# Swapping side chains on a minibinder for OB1458

Our target is the uncharacterized N-acetyltransferase OB1458 from Oceanobacillus iheyensis.

Target sequence: MENVKVENLLINYKTLEKFKRFREYGNQELTMMEDLENNIIENDSKSPFYGIYFGNNLIARMSLYEVSKQYDYYFEPSQDYLTLWKLEVLPDYQNKGYGEVLVNFAKSFELPIKTNPRINSHGFWEKMGFIKAHYEMERDLGENPLIWLPEGVKEKDMKS

Starting minibinder: SERFTLDRGLNVVERLAERQRELPGGEEFVRRARRELDSLRELSRRMSEEDKERGAREILRFARRAQRRPARAERYVERAIAAIQEILSQ

All structures and binding effects here are computed, and only experiments could confirm them.

## R3E/V30A/R79L

The predicted binding call for R3E/V30A/R79L is essentially no change. The binder's Arg3 and Val30 have no steady partner, and its Arg79 only grazes target Glu34. None of the replacements engages the target, so these positions probably contribute little. The start remains our working design.

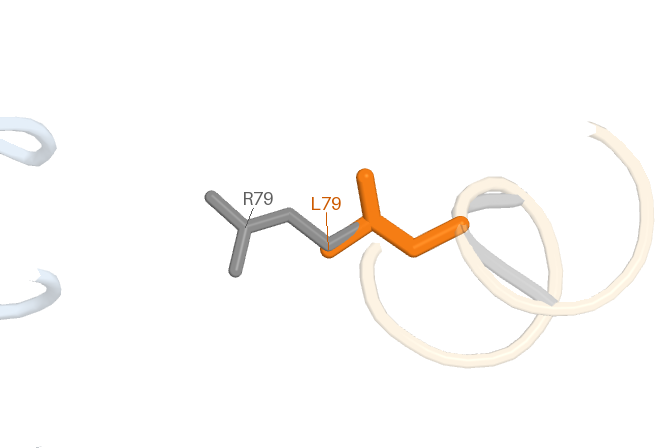
R79L, with the old binder laid onto the new pose and no target residue close enough to draw; in close-ups, old side chains are gray, new ones orange and target residues blue. In every panel, a dashed line is a polar contact in that particular model; some don't hold up in repeat predictions, and the text doesn't count them.

## E2D/R15E

The binder bearing E2D/R15E is expected to stick about as well as the working design. Its Asp2 brushes target Met137, just as Glu2 does. In helix 1, Glu15 gives up Arg15's packing against target Glu138, apparently at little cost. We keep neither swap.

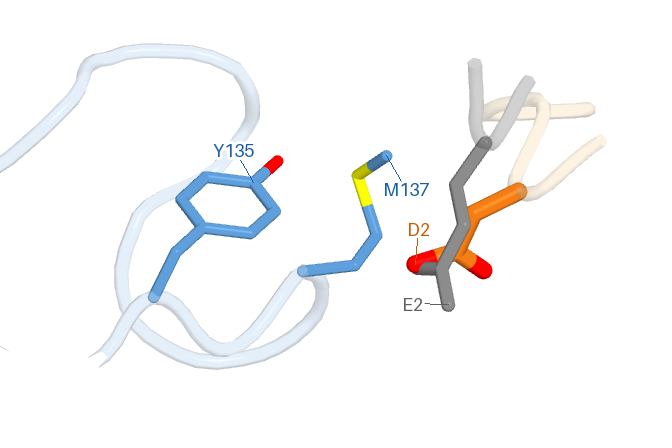
E2D beside target Tyr135 and Met137.

## R8H/V12A/R75K

Next comes R8H/V12A/R75K, and the result is a tighter predicted binder than the working design. In helix 1, His8 trades a salt bridge with target Glu138 for packing against Met137 and Glu138. The smaller Ala12 keeps target Glu138 but leaves Leu141, while binder Asn11 gains a hydrogen bond to Glu138 and binder Arg15 pairs with Glu136.

In helix 4, Lys75 forms a salt bridge with target Glu42, where Arg75 only skims Asn38. A closer fit of helix 1, the new charge pairs or both could be helping. We carry all three swaps forward.

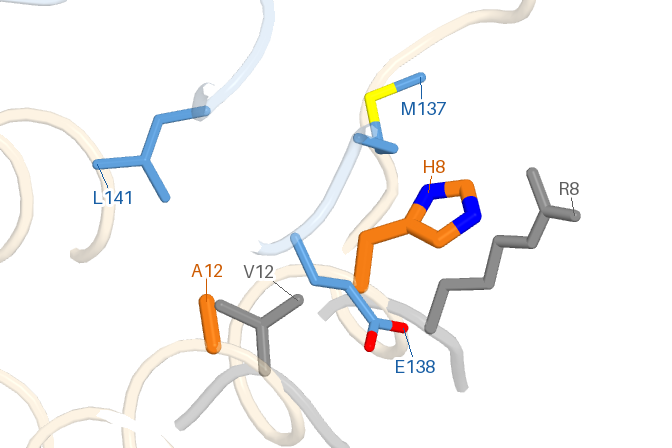
V12A and R8H with target Met137, Glu138 and Leu141.

## R68A/R79K

R68A/R79K on the target: a probable improvement in modelled binding. At the end of helix 3, Ala68 loses arginine's salt bridge to target Glu29, but still rests against Tyr65 and Trp85 and adds a backbone hydrogen bond to Thr83. Binder Arg65 now reaches those same rings, and binder Gln67 hydrogen-bonds to target Tyr74.

Lys79 has no lasting contact, so a plausible reading is that alanine makes room for its neighbours, though the swaps aren't tested separately. This mutant becomes the working design.

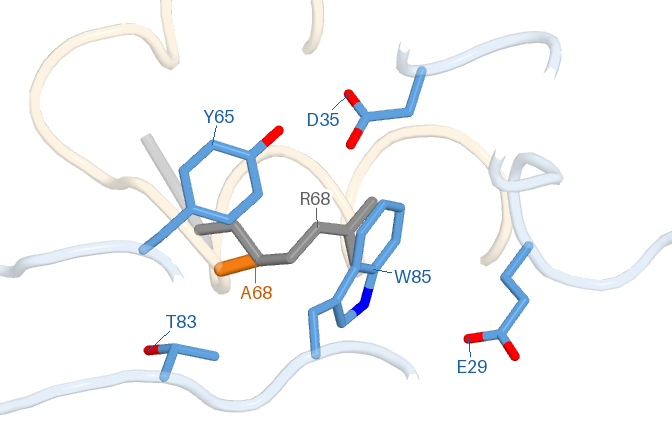
R68A among target Glu29, Asp35, Tyr65, Thr83 and Trp85.

## R61L/R64E/Y76K

With R61L/R64E/Y76K, predicted binding worsens sharply, and no reliable complex emerges. In the working design, helix 3's Arg61 and Arg64 pair with target Glu34 and Glu143, while binder Tyr76 lies against target Leu30 and hydrogen-bonds to Asn38. Removing both arginines and placing an acid near Glu143 plausibly spoils the charge match. We discard the mutant.

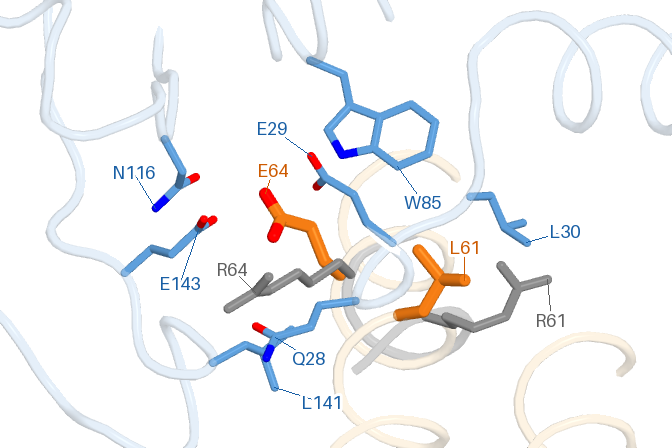
R64E and R61L laid onto the earlier design's pose, near target Gln28, Glu29, Leu141 and Glu143.

## L60R/A68R/K75E

Modelling L60R/A68R/K75E suggests poorer binding. The binder's Arg60 keeps target Leu141 but loses Gln28. Its restored Arg68 pairs with target Asp35 but lacks the backbone bond to Thr83, and its Glu75 puts a negative charge beside target Glu42. Crowding at 68 and repulsion at 75 may both contribute, and the working design stands.

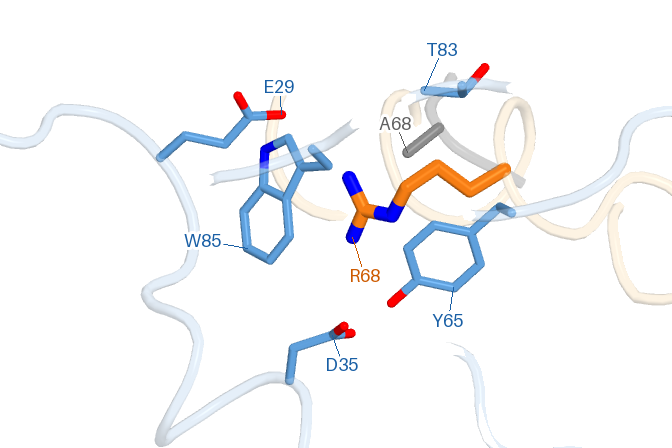
A68R with target Glu29, Asp35, Tyr65, Thr83 and Trp85.

## H8Y/A71Y/R72H

The computed call for H8Y/A71Y/R72H is a large loss. Binder Tyr8 keeps target Met137, but binder positions 8, 11 and 12 all let go of Glu138, perhaps because the larger ring displaces helix 1. In the loop after helix 3, the new tyrosine loses alanine's contact with the target's own Tyr71, and His72 forfeits salt bridges to target Glu42 and Asp44. Nothing carries forward.

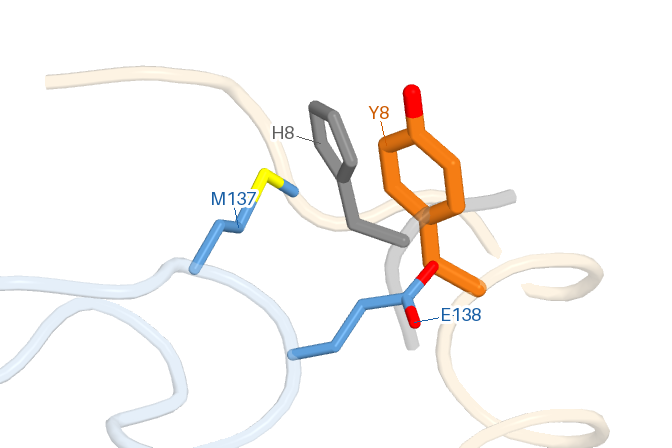
H8Y next to target Met137 and Glu138.

## R19F/L60A/R69I

The binder bearing R19F/L60A/R69I is predicted to stick less well than the working design. Its Phe19 still lies against target Tyr71 and Tyr73, but the ring cannot donate arginine's hydrogen bond to the Tyr71 backbone. Binder Ala60 scarcely reaches target Leu141, and binder Ile69 keeps target Tyr65 without the salt bridge to Asp44. The remaining packing apparently doesn't compensate, so we leave these swaps behind.

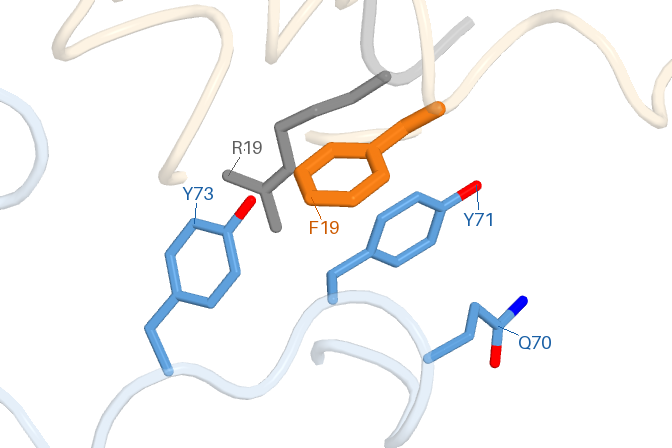
R19F beside target Gln70, Tyr71 and Tyr73.

## R19M/R61V/R65K

Now we evaluate R19M/R61V/R65K and get a looser predicted binder. Its Met19 holds target Tyr71 but loses Tyr73. Val61 retains only packing with target Gln28, where arginine spans Asn27 to Glu29 and pairs with Glu34. Binder Lys65 picks up Glu34 but abandons target Asp35, Tyr65 and Trp85, hinting that arginine's flat, branched tip matters beyond its charge. We stay with the working design.

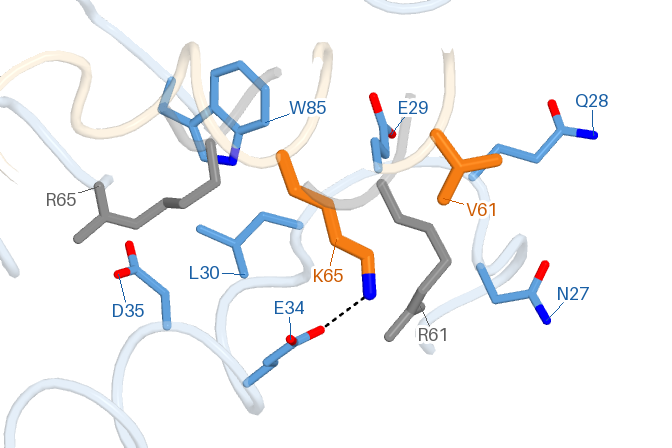
R65K and R61V with target Asn27 through Leu30, Glu34, Asp35 and Trp85.

## F4V/H8Y/R64Y

F4V/H8Y/R64Y on the target: probable severe impairment, with no dependable bound arrangement predicted. In the working design, Phe4 covers target Met137 and Leu141, His8 meets Met137 and Glu138, and Arg64 bonds to the target's backbone and Glu143. Valine offers less surface and tyrosine cannot replace a salt bridge, but we can't apportion the blame. We set this mutant aside.

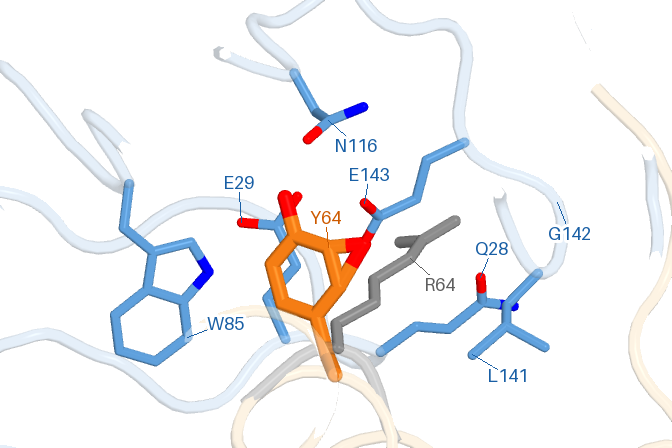
R64Y amid target Gln28, Glu29, Trp85, Leu141 and Glu143.

## L23E/F62Y/A63G

With L23E/F62Y/A63G, predicted binding improves. In a binder loop, Glu23 hydrogen-bonds to target Tyr71, which leucine only brushes. In helix 3, Tyr62 preserves packing against target Leu30, while Gly63 largely withdraws from Leu141. Neighbouring Arg64 exchanges its bond to the target's Gln28 backbone for a salt bridge with Glu29. The new polar contacts may outweigh the lost packing, and all three swaps enter the working design.

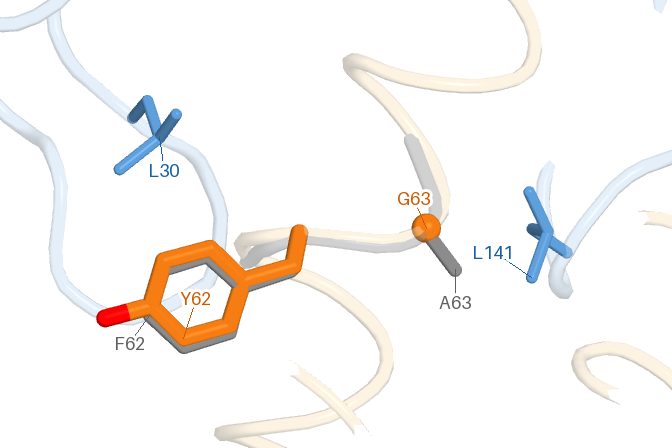
F62Y and A63G with target Leu30 and Leu141.

## R65H/P70L

Modelling R65H/P70L suggests much poorer binding. Binder His65 replaces the salt bridge to target Asp35 with a hydrogen bond and loses target Tyr65. Binder Leu70 keeps proline's partners, Val67 and Tyr71, yet binder Arg19 loses its bond to the target backbone and Arg64 releases target Glu29. Perhaps proline's rigidity helps position the surrounding interface. Neither swap stays.

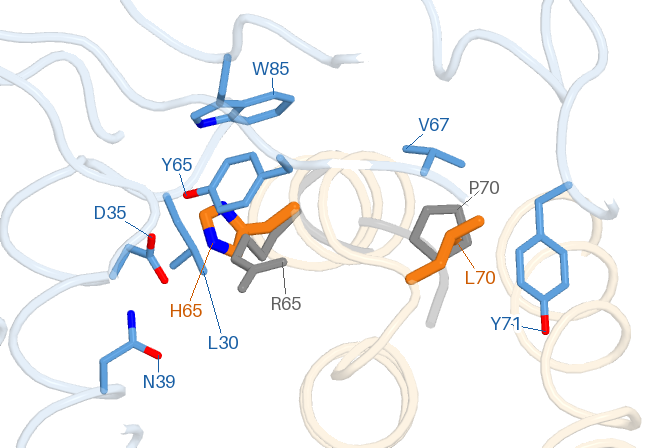
R65H and P70L with target Asp35, Tyr65, Val67, Tyr71 and Trp85.

## R3E/H8R/L60R

The predicted call for R3E/H8R/L60R is no real change. Binder position 3 stays peripheral, Arg8 adds a salt bridge to target Glu138, and Arg60 trades packing for a hydrogen bond to target Gln28. Losses elsewhere, including binder Lys75's bridge to target Glu42, may cancel the gains. We keep the working design.

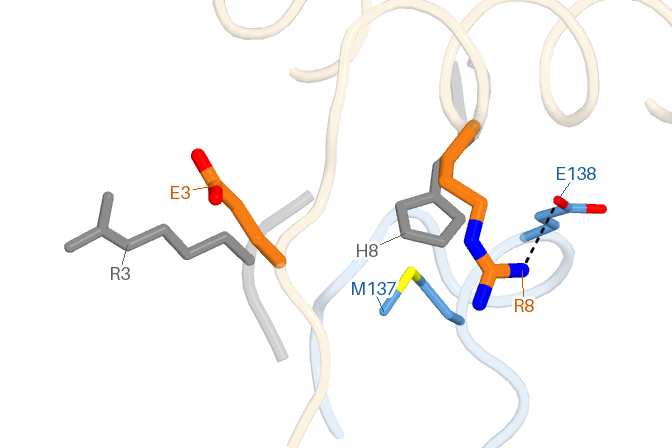
H8R and R3E near target Met137 and Glu138.

## R65M/P70L

The binder bearing R65M/P70L is expected to stick far less well. Its Met65 touches target Leu30, Asp35 and Trp85, but supplies neither the salt bridge to Asp35 nor the hydrogen bond to Tyr65. Binder Leu70 again keeps its packing partners. Because P70L accompanies both this swap and R65H, we can't separate losing arginine from losing proline. We drop the pair.

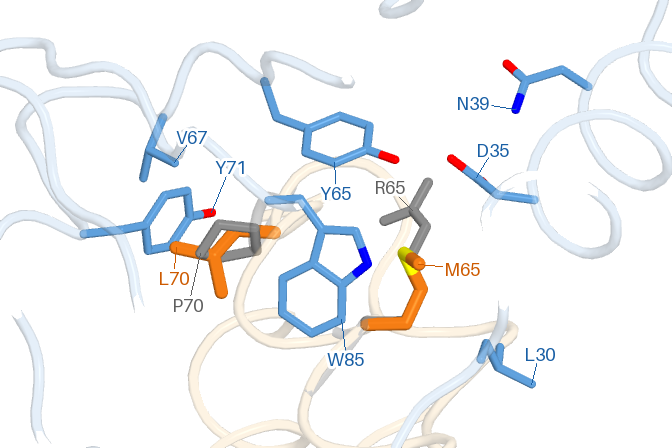
R65M and P70L with target Leu30, Asp35, Tyr65, Val67, Tyr71 and Trp85.

## H8R/Q67K/K75E

We turn to H8R/Q67K/K75E, a far looser predicted binder that cannot be placed on the target with confidence. Arg8 is tolerated in other company, so suspicion falls on the other swaps. Binder Gln67 hydrogen-bonds to target Tyr74 and the Arg139 backbone, a geometry lysine may not match, while Glu75 would again face target Glu42. The working design is unchanged.

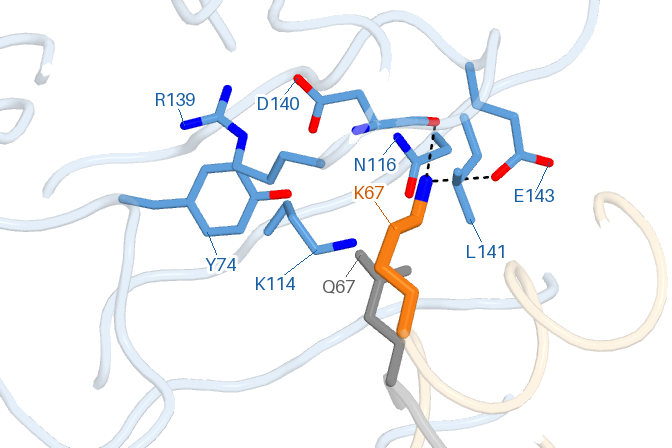
Q67K among target Tyr74, Lys114, Arg139 and Leu141.

## R19P/R61F/R65E

R19P/R61F/R65E on the target: probable heavy impairment of modelled binding. Pro19 loses the hydrogen bond to target Tyr71 and may distort helix 1. Binder Phe61 retains only target Asn27, and Glu65 hardly reaches target Trp85. The salt bridges to target Glu34 and Asp35 are gone, and that acidic patch probably repels the new glutamate. We keep none of these.

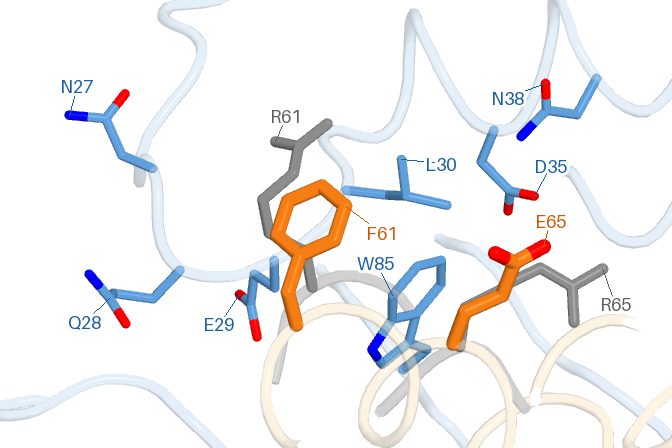
R65E and R61F with target Asn27 through Leu30, Asp35 and Trp85.

## E2I/N11K/P70I

With E2I/N11K/P70I, predicted binding worsens greatly, leaving no trustworthy complex to inspect. In the working design, Glu2 touches target Met137, Asn11 hydrogen-bonds to target Glu138, and Pro70 nestles against target Val67 and Tyr71. A misfitting lysine or a reshaped loop could be responsible, but the contacts don't settle it. We decline these swaps.

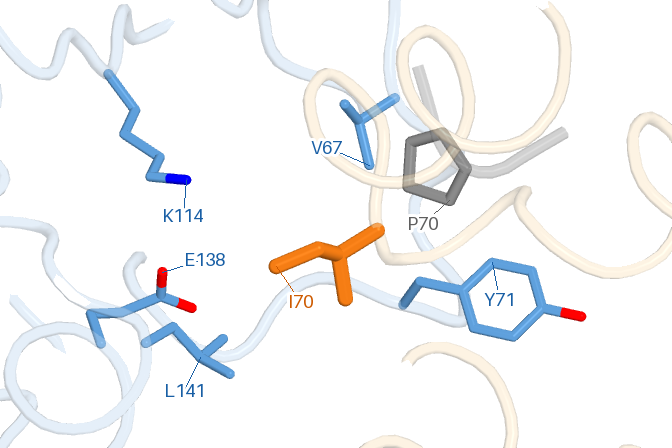
P70I with target Val67, Tyr71, Lys114, Glu138 and Leu141.

## What this target wants

The best design combines R8H/V12A/R75K, R68A/R79K and L23E/F62Y/A63G, and is predicted to bind far better than the start.

Final sequence: SERFTLDHGLNAVERLAERQREEPGGEEFVRRARRELDSLRELSRRMSEEDKERGAREILRYGRRAQARPARAEKYVEKAIAAIQEILSQ

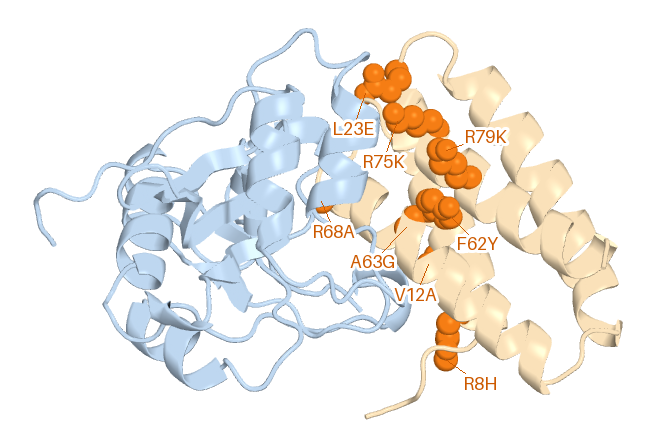
The whole final complex, with the target pale blue, the binder pale orange and side chains that differ from the start as orange spheres.

Since the swaps come in groups, our lessons about single positions are inferences. The predictions favor an arginine-rich helix 3, with Arg61 facing target Glu34, Arg64 facing Glu29 and Glu143, and Arg65 pairing with Asp35 beside the target's Tyr65 and Trp85. On the binder, they also favor a hydrogen-bonding Gln67, a small Ala68 and a rigid Pro70, followed by positive side chains at 72 and 75 for target Asp44 and Glu42.

Around target Met137, Glu138 and Leu141, the favored binder offers hydrophobic Phe4, histidine or arginine at 8, polar Asn11 and compact Ala12. Its Arg19 and Glu23 supply hydrogen bonds to target Tyr71.

The predictions argue against acids at binder positions 64, 65 and 75, tyrosine at 8 or 71, replacing Pro70, and trading the arginines at 19, 61, 64 and 65 for side chains that offer packing alone.